Client: The target is the lipoprotein LpqH from an unclassified Mycobacterium, possibly a single domain of it: MKSTTTSTDASATHSDSLTLAGTAFPLHDVQCRDMGGAVIVTAKTQSGEGVTVDAAGGKLETLDFSAGGIAYFWEPTSTGGAPPPTLTRDGDNYTVTGKIKQLHDYTKLSDFTFRATCPR

The starting nanobody, numbered sequentially along its chain, is: QVQLQESGGGLVQAGGSLRLSCAVSGSLDSGYVMDWYRQAPGKQRELVASLFPRDLTEYADSVKGRFTITRDNAKNTVYLQMNSLKPEDTAVYYCHAGRLFAALGDSEYDYWGQGTQVTVSS

Predicted structure:
Amino acid sequence: MKSTTTSTDASATHSDSLTLAGTAFPLHDVQCRDMGGAVIVTAKTQSGEGVTVDAAGGKLETLDFSAGGIAYFWEPTSTGGAPPPTLTRDGDNYTVTGKIKQLHDYTKLSDFTFRATCPR
Amino acid sequence: QVQLQESGGGLVQAGGSLRLSCAVSGSLDSGYVMDWYRQAPGKQRELVASLFPRDLTEYADSVKGRFTITRDNAKNTVYLQMNSLKPEDTAVYYCHAGRLFAALGDSEYDYWGQGTQVTVSS
């Protein structure tokens, strides 16, 4: 059979993932909306939970996701003093790393790494 | 606790205009997208317009160029300006606030108004 590994060739983004407190969540359905210099990246975990990264001009504006049944949120005014996550962009590749609080329990911080490649 | 209250619906002739208002009581963080949905009798509810953080917008193809979503942060109110109305725009219009990661529904992440009727006569 010619290449049973075609599941990896149609997506240069097979490394798309959210790692949260040491647990990796593979991501799929990565979509990027370019809105006048702002990019909103959305993706889904295997369970169908959503991940949203909002960035403008290379600066992270919001991070909003649910993984493993727990919702997490970051914005500059809702950190409680944790340092802002680090956004790195290399072409269409977006990486965000840092600490993020739970949406409903801002005393609980988790280490995370988000990686996604915008299609095209 | 967040509540959404629509107003501004009514009867209008085709070609006319209406502005819907959605007053937000309570506080929403910047992870929320504000939306307008509509539901005509016997049809599924459909997304009409979305207002993302920093006033970025998206519209259904059927309303592009005719409808405009905006907000007034001082009044904590979101608007839907509807111009060049057609009979097919007749529906109950709902204001909605939700997070892109959450499934649509009656959850702790979704807020819905009670709806306002828009009727466009020919």

Consultant: All structures and binding changes here are predictions from a computational model, not measurements.

Client: What does Leu56Tyr do in the binder's CDR2?

Consultant: It is predicted to be helpful and becomes the current lead. Leucine rests against the target's Met35, while tyrosine keeps that contact and also reaches Arg33. A broad ring plausibly suits these long side chains. Nearby contacts shift too: the binder's Phe52 and Glu58 leave Met35, and its Ser30 gains a hydrogen bond to the target's Thr62.

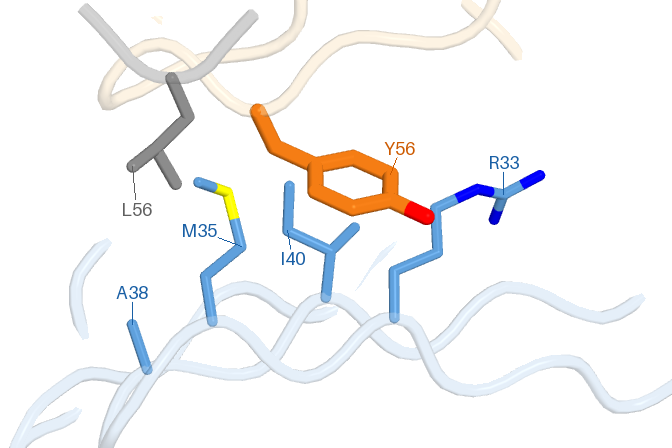
Leu56Tyr is shown with the target's Arg33, Met35, Ala38 and Ile40, with the old side chain gray, the new one orange and target residues blue. Only one of the repeated predictions is pictured each time, with dashes for its possible hydrogen bonds; some don't hold up in repeat predictions, and the text doesn't count them.

Client: And Phe101Trp, in CDR3?

Consultant: This scores above the current lead and is carried forward. Phenylalanine lies across the target's Gly50, Asp64, Phe65, Ser66 and Ala71. Tryptophan covers the same strand surface, extends to Val51 and hydrogen-bonds to Asp64. The larger ring and its NH donor probably explain the gain, although the new Ser30 bond and Tyr56's contact with the target's Arg33 drop away.

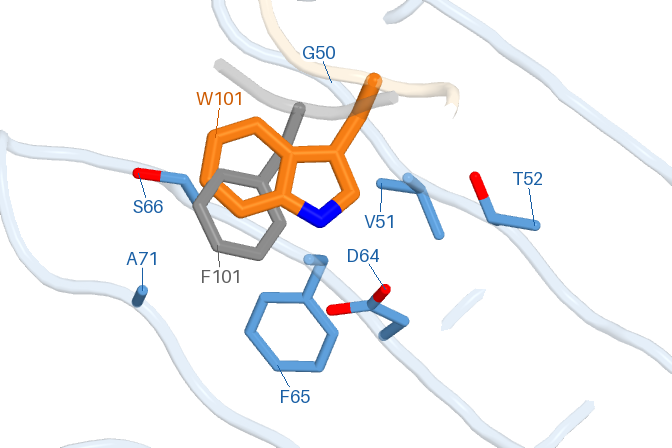
Phe101Trp is shown with the target's Gly50, Val51, Asp64, Phe65, Ser66 and Ala71.

Client: How does Arg54Lys fare in CDR2?

Consultant: It is expected to reduce affinity sharply. The binder's arginine forms a salt bridge with the target's Asp54 and leans on Glu61. Lysine pairs with Glu61 instead, giving up Asp54. Positive charge alone seems insufficient, so arginine's reach and flat, branched tip may matter.

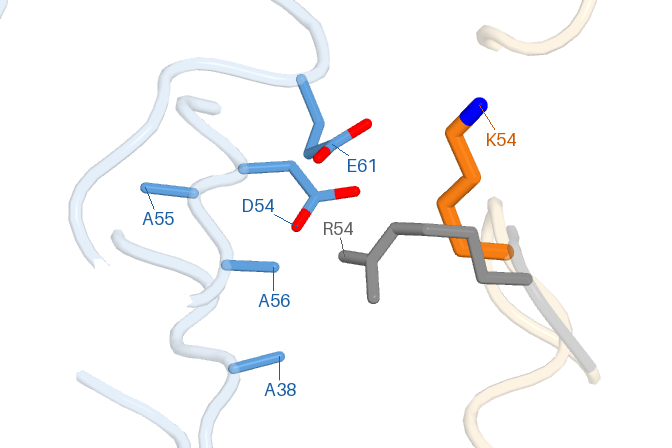
Arg54Lys is shown with the target's Asp54, Ala56 and Glu61.

Client: What about Leu100Asn/Trp101Leu in CDR3?

Consultant: The pair scores far below the current lead. Leu100 sits against the target's Thr42 and Thr52, whereas asparagine makes only a hydrogen bond to Thr52. At binder position 101, leucine retains just the target's Ser66, losing the broad coverage and the Asp64 bond. Removing the ring is a likely cost, but this step cannot separate the mutations.

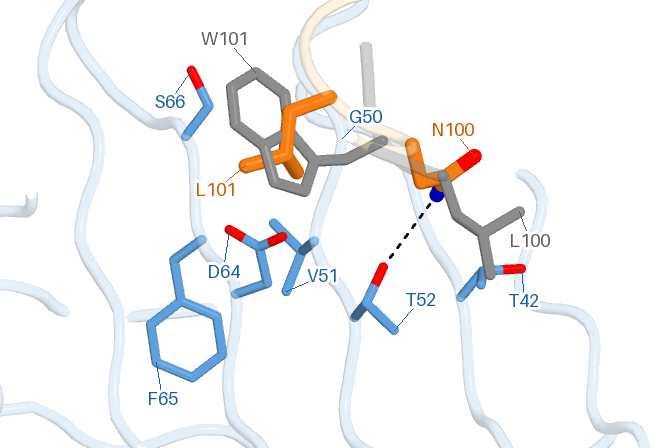
Leu100Asn/Trp101Leu is shown with the target's Thr42, Gly50, Thr52, Asp64 and Ser66.

Client: Does Ala103Leu, further along CDR3, change anything?

Consultant: It is predicted to be harmless, with no real gain, so alanine stays. Alanine has no consistent contact, and leucine merely grazes the target's Gly48. The extra bulk apparently finds little to grip.

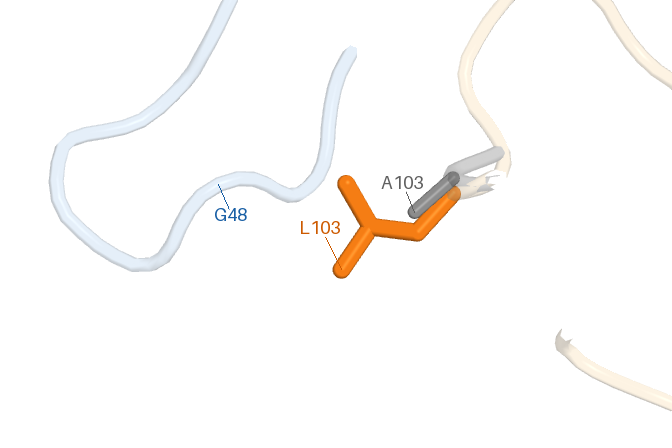
Ala103Leu is shown with the target's Gly48.

Client: What happens with Arg54Val?

Consultant: The variant is expected to be a much weaker binder. Its placement on the target is uncertain, so I cannot describe new contacts. Short, uncharged valine cannot reproduce the salt bridge to the target's Asp54, which fits the lysine result.

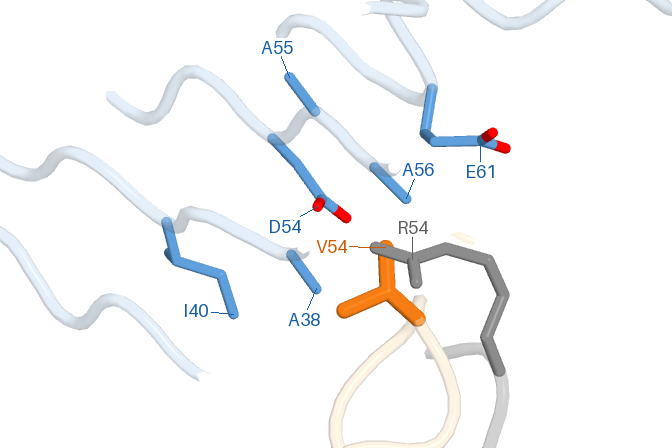
Arg54Val is shown with the target's Asp54, Ala56 and Glu61.

Client: And Glu58Arg, also in CDR2?

Consultant: That is predicted to be very harmful. The binder's glutamate lies against the target's Arg33 and forms a salt bridge with it. Reversing the charge would bring like charges together, though that is an inference, since no reliable bound arrangement emerges.

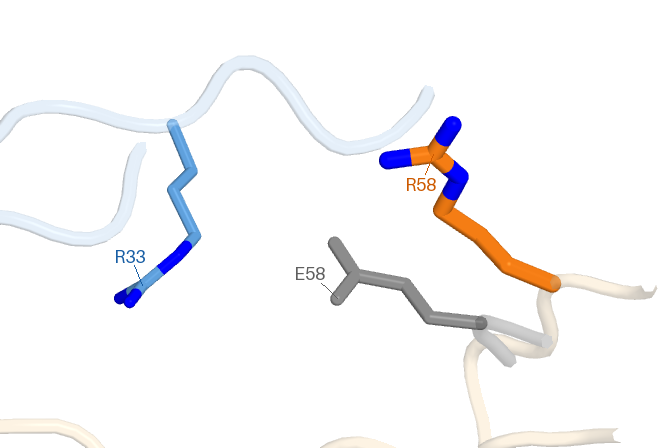
Glu58Arg is shown with the target's Arg33.

Client: How about Glu108Asp in CDR3?

Consultant: It scores about level with the current lead, and glutamate is kept. Glutamate only brushes the target's His104 in this design, and the shorter aspartate has no lasting contact. That light touch seems to contribute little.

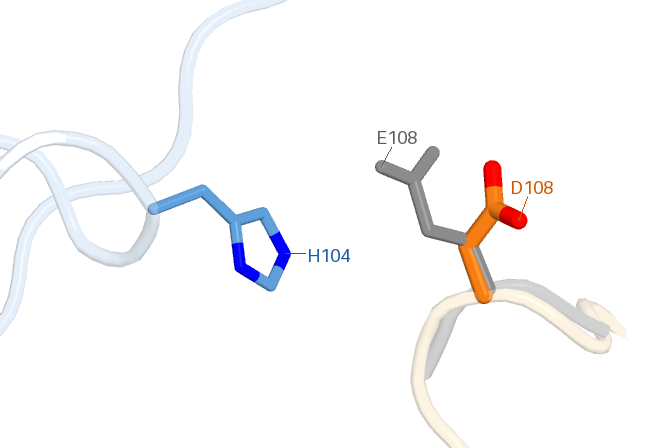
Glu108Asp is shown with the target's His104.

Client: What does Tyr56Ile do?

Consultant: It is expected to hurt. Isoleucine keeps the contact with the target's Met35 and adds Ala38 and Ile40, while the binder's Leu100 loses the target's Thr52. Touching more residues evidently need not help. Tyrosine also outscores leucine here, suggesting that a ring fits better than a branched aliphatic chain.

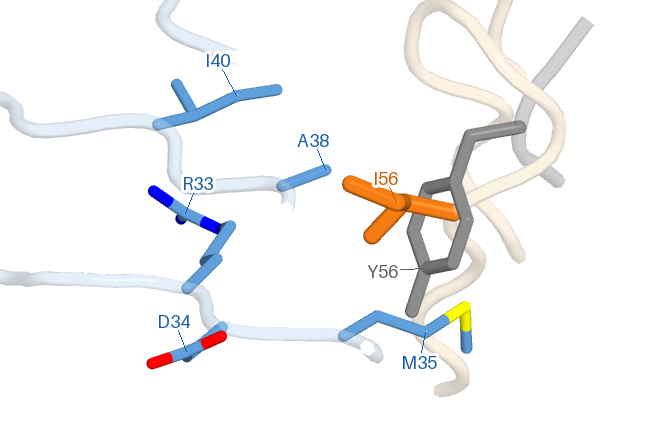
Tyr56Ile is shown with the target's Arg33, Met35, Ala38 and Ile40.

Client: And Phe52His in CDR2?

Consultant: This one scores below the current lead. Phenylalanine presses against the target's Arg33 and Ile40, but histidine only skims Arg33. A smaller, more polar ring probably covers the hydrophobic Ile40 poorly.

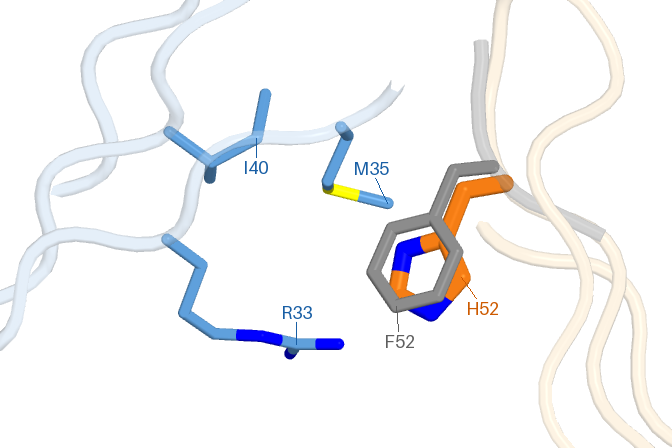
Phe52His is shown with the target's Arg33, Met35 and Ile40.

Client: What comes of Trp101Lys?

Consultant: A large loss of affinity is predicted. Lysine holds only the target's Gly50, through packing and a hydrogen bond between backbones. The contacts with Val51, Asp64, Phe65, Ser66 and Ala71 disappear, and the binder's Arg99 stops packing against Asp64. Even with an acid nearby, a thin charged chain seems a poor substitute for a wide ring.

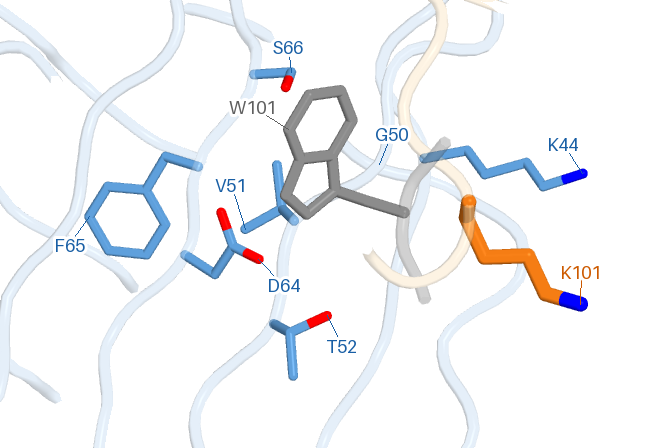
Trp101Lys is shown with the target's Gly50, Val51, Asp64, Phe65 and Ser66.

Client: What about Arg54Pro/Trp101Pro?

Consultant: Together they are expected to hurt severely, and the complex cannot be placed with confidence. They remove the side chains that bond to the target's Asp54 and Asp64, and proline may also distort both loops. Each one's share is unknown.

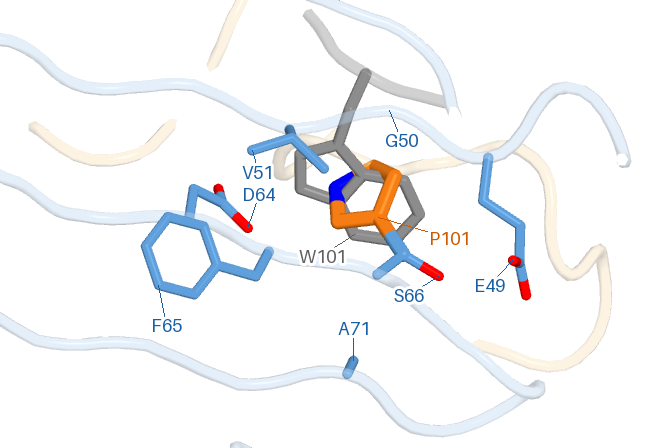
Trp101Pro is shown with the target's Gly50, Asp64, Phe65, Ser66 and Ala71.

Client: How does Asp29Ile fare in CDR1?

Consultant: It scores far below the current lead, with no dependable binding geometry. Aspartate rests on the target's Phe73, so a hydrophobic replacement might seem suitable. That contact does not explain the loss; perhaps aspartate supports the loop's shape.

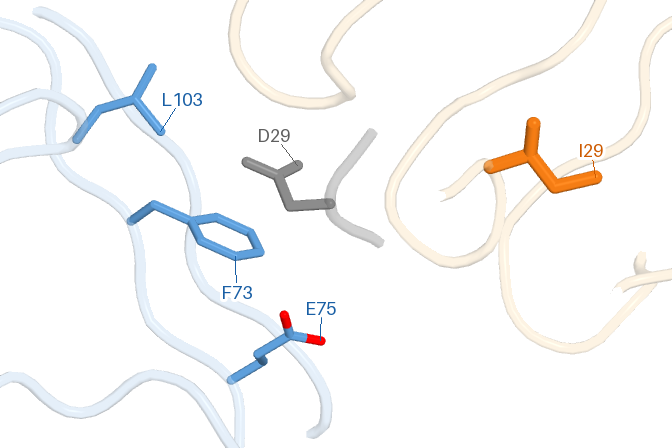
Asp29Ile, laid onto the earlier design's pose, is shown with the target's Phe73, Glu75 and Leu103.

Client: And Asp110Gln in CDR3?

Consultant: It is expected to enhance affinity, and the variant becomes the current lead. Neither residue makes a persistent contact with the target, so the interface offers no direct explanation. Removing a negative charge could act indirectly, but that is conjecture.

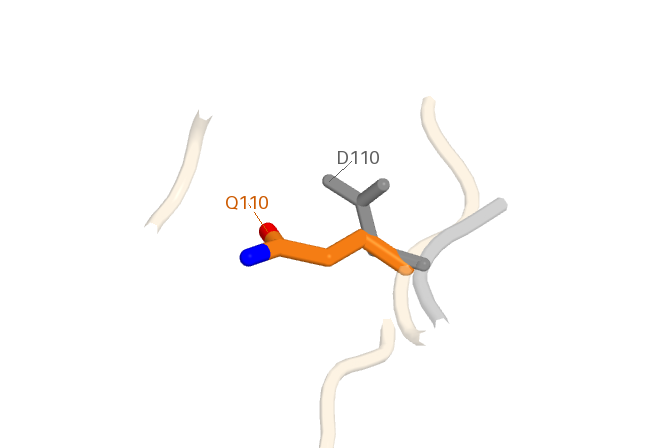
Asp110Gln is shown with no target residue close enough to be drawn.

Client: What does Asp29Glu do?

Consultant: It is predicted to be harmful. Glutamate leaves the target's Phe73 and only just reaches Leu103. The binder's Trp101 also loses the target's Ala71, and its Glu108 loses a hydrogen bond to His104. With charge unchanged, aspartate's shorter length appears to matter.

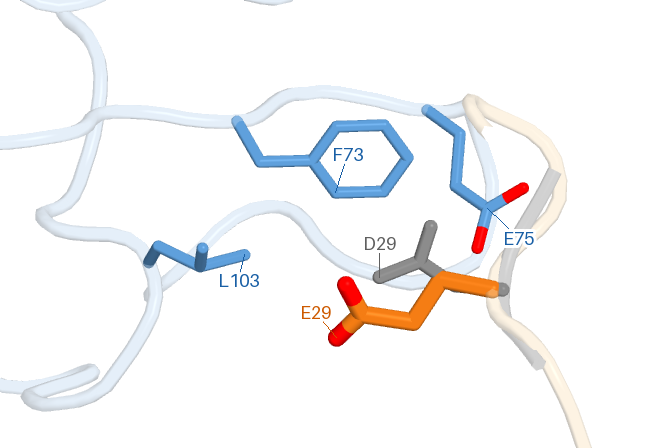
Asp29Glu is shown with the target's Phe73, Glu75 and Leu103.

Client: How about Asp29Lys/Tyr56Leu?

Consultant: This is expected to be a far weaker binder. Lysine makes no stable contact, and the binder's Ser30 takes over packing against the target's Phe73. Leucine keeps the target's Met35 but loses Arg33, which tyrosine touches in the current lead. Earlier steps suggest both mutations could cost something, but their effects are not separated here.

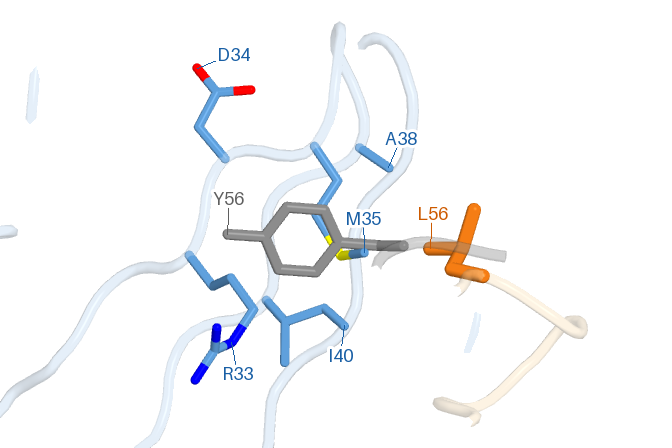
Tyr56Leu is shown with the target's Arg33, Met35 and Ile40.

Client: And Phe52Trp/Leu100His?

Consultant: The combination is predicted to be helpful and is kept. Tryptophan preserves the contacts with the target's Arg33 and Ile40 and extends to Thr42. Histidine stays on Thr42 but releases Thr52. Meanwhile, the binder's Ser30 packs against and hydrogen-bonds to the target's Thr62, and gains a backbone hydrogen bond to Glu75. A larger ring at 52 may help, but neither mutation can be credited alone.

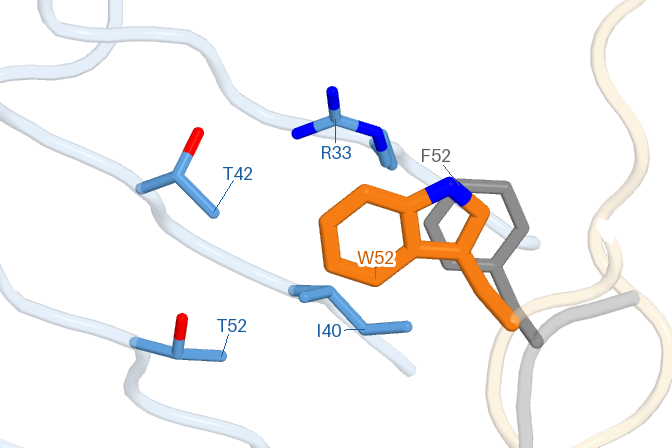
Phe52Trp is shown with the target's Arg33, Ile40, Thr42 and Thr52.

Client: Which design comes out best overall?

Consultant: That last one, carrying Phe52Trp/Leu56Tyr/Leu100His/Phe101Trp/Asp110Gln. It scores far above the start, and its interface is predicted with confidence. Its sequence is: QVQLQESGGGLVQAGGSLRLSCAVSGSLDSGYVMDWYRQAPGKQRELVASLWPRDYTEYADSVKGRFTITRDNAKNTVYLQMNSLKPEDTAVYYCHAGRHWAALGDSEYQYWGQGTQVTVSS

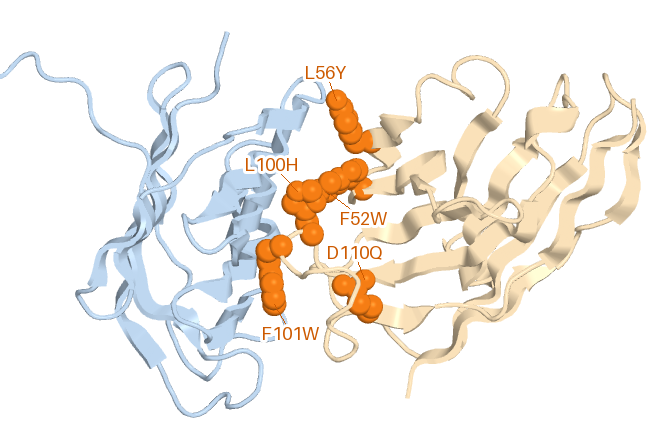
The whole final complex is shown with the target pale blue, the binder pale orange and the side chains that differ from the start as orange spheres.

Client: So what does this target want from a binder?

Consultant: The predictions favor large aromatic side chains over its strands, flanked by matched charges. Binder position 101 prefers tryptophan, spanning the target's Gly50 to Ala71 patch and bonding to Asp64. Position 56 favors tyrosine against the target's Arg33 and Met35, and position 52 a large ring over Arg33 and Ile40. Tryptophan there and histidine at 100 are supported only as a pair.

Among charges, they favor the binder's Arg54 opposite the target's Asp54, Glu58 opposite Arg33, and the short Asp29 beside Phe73. Glutamine is preferred to aspartate at binder position 110, for unclear reasons. The binder's Ser30, Arg99 and Tyr109 also make contacts, but are never varied.

The predictions argue against shrinking the rings, reversing the charge at 58, or replacing Arg54 or Asp29, even with a residue of like charge. The mutations tried at binder positions 103 and 108 make little predicted difference.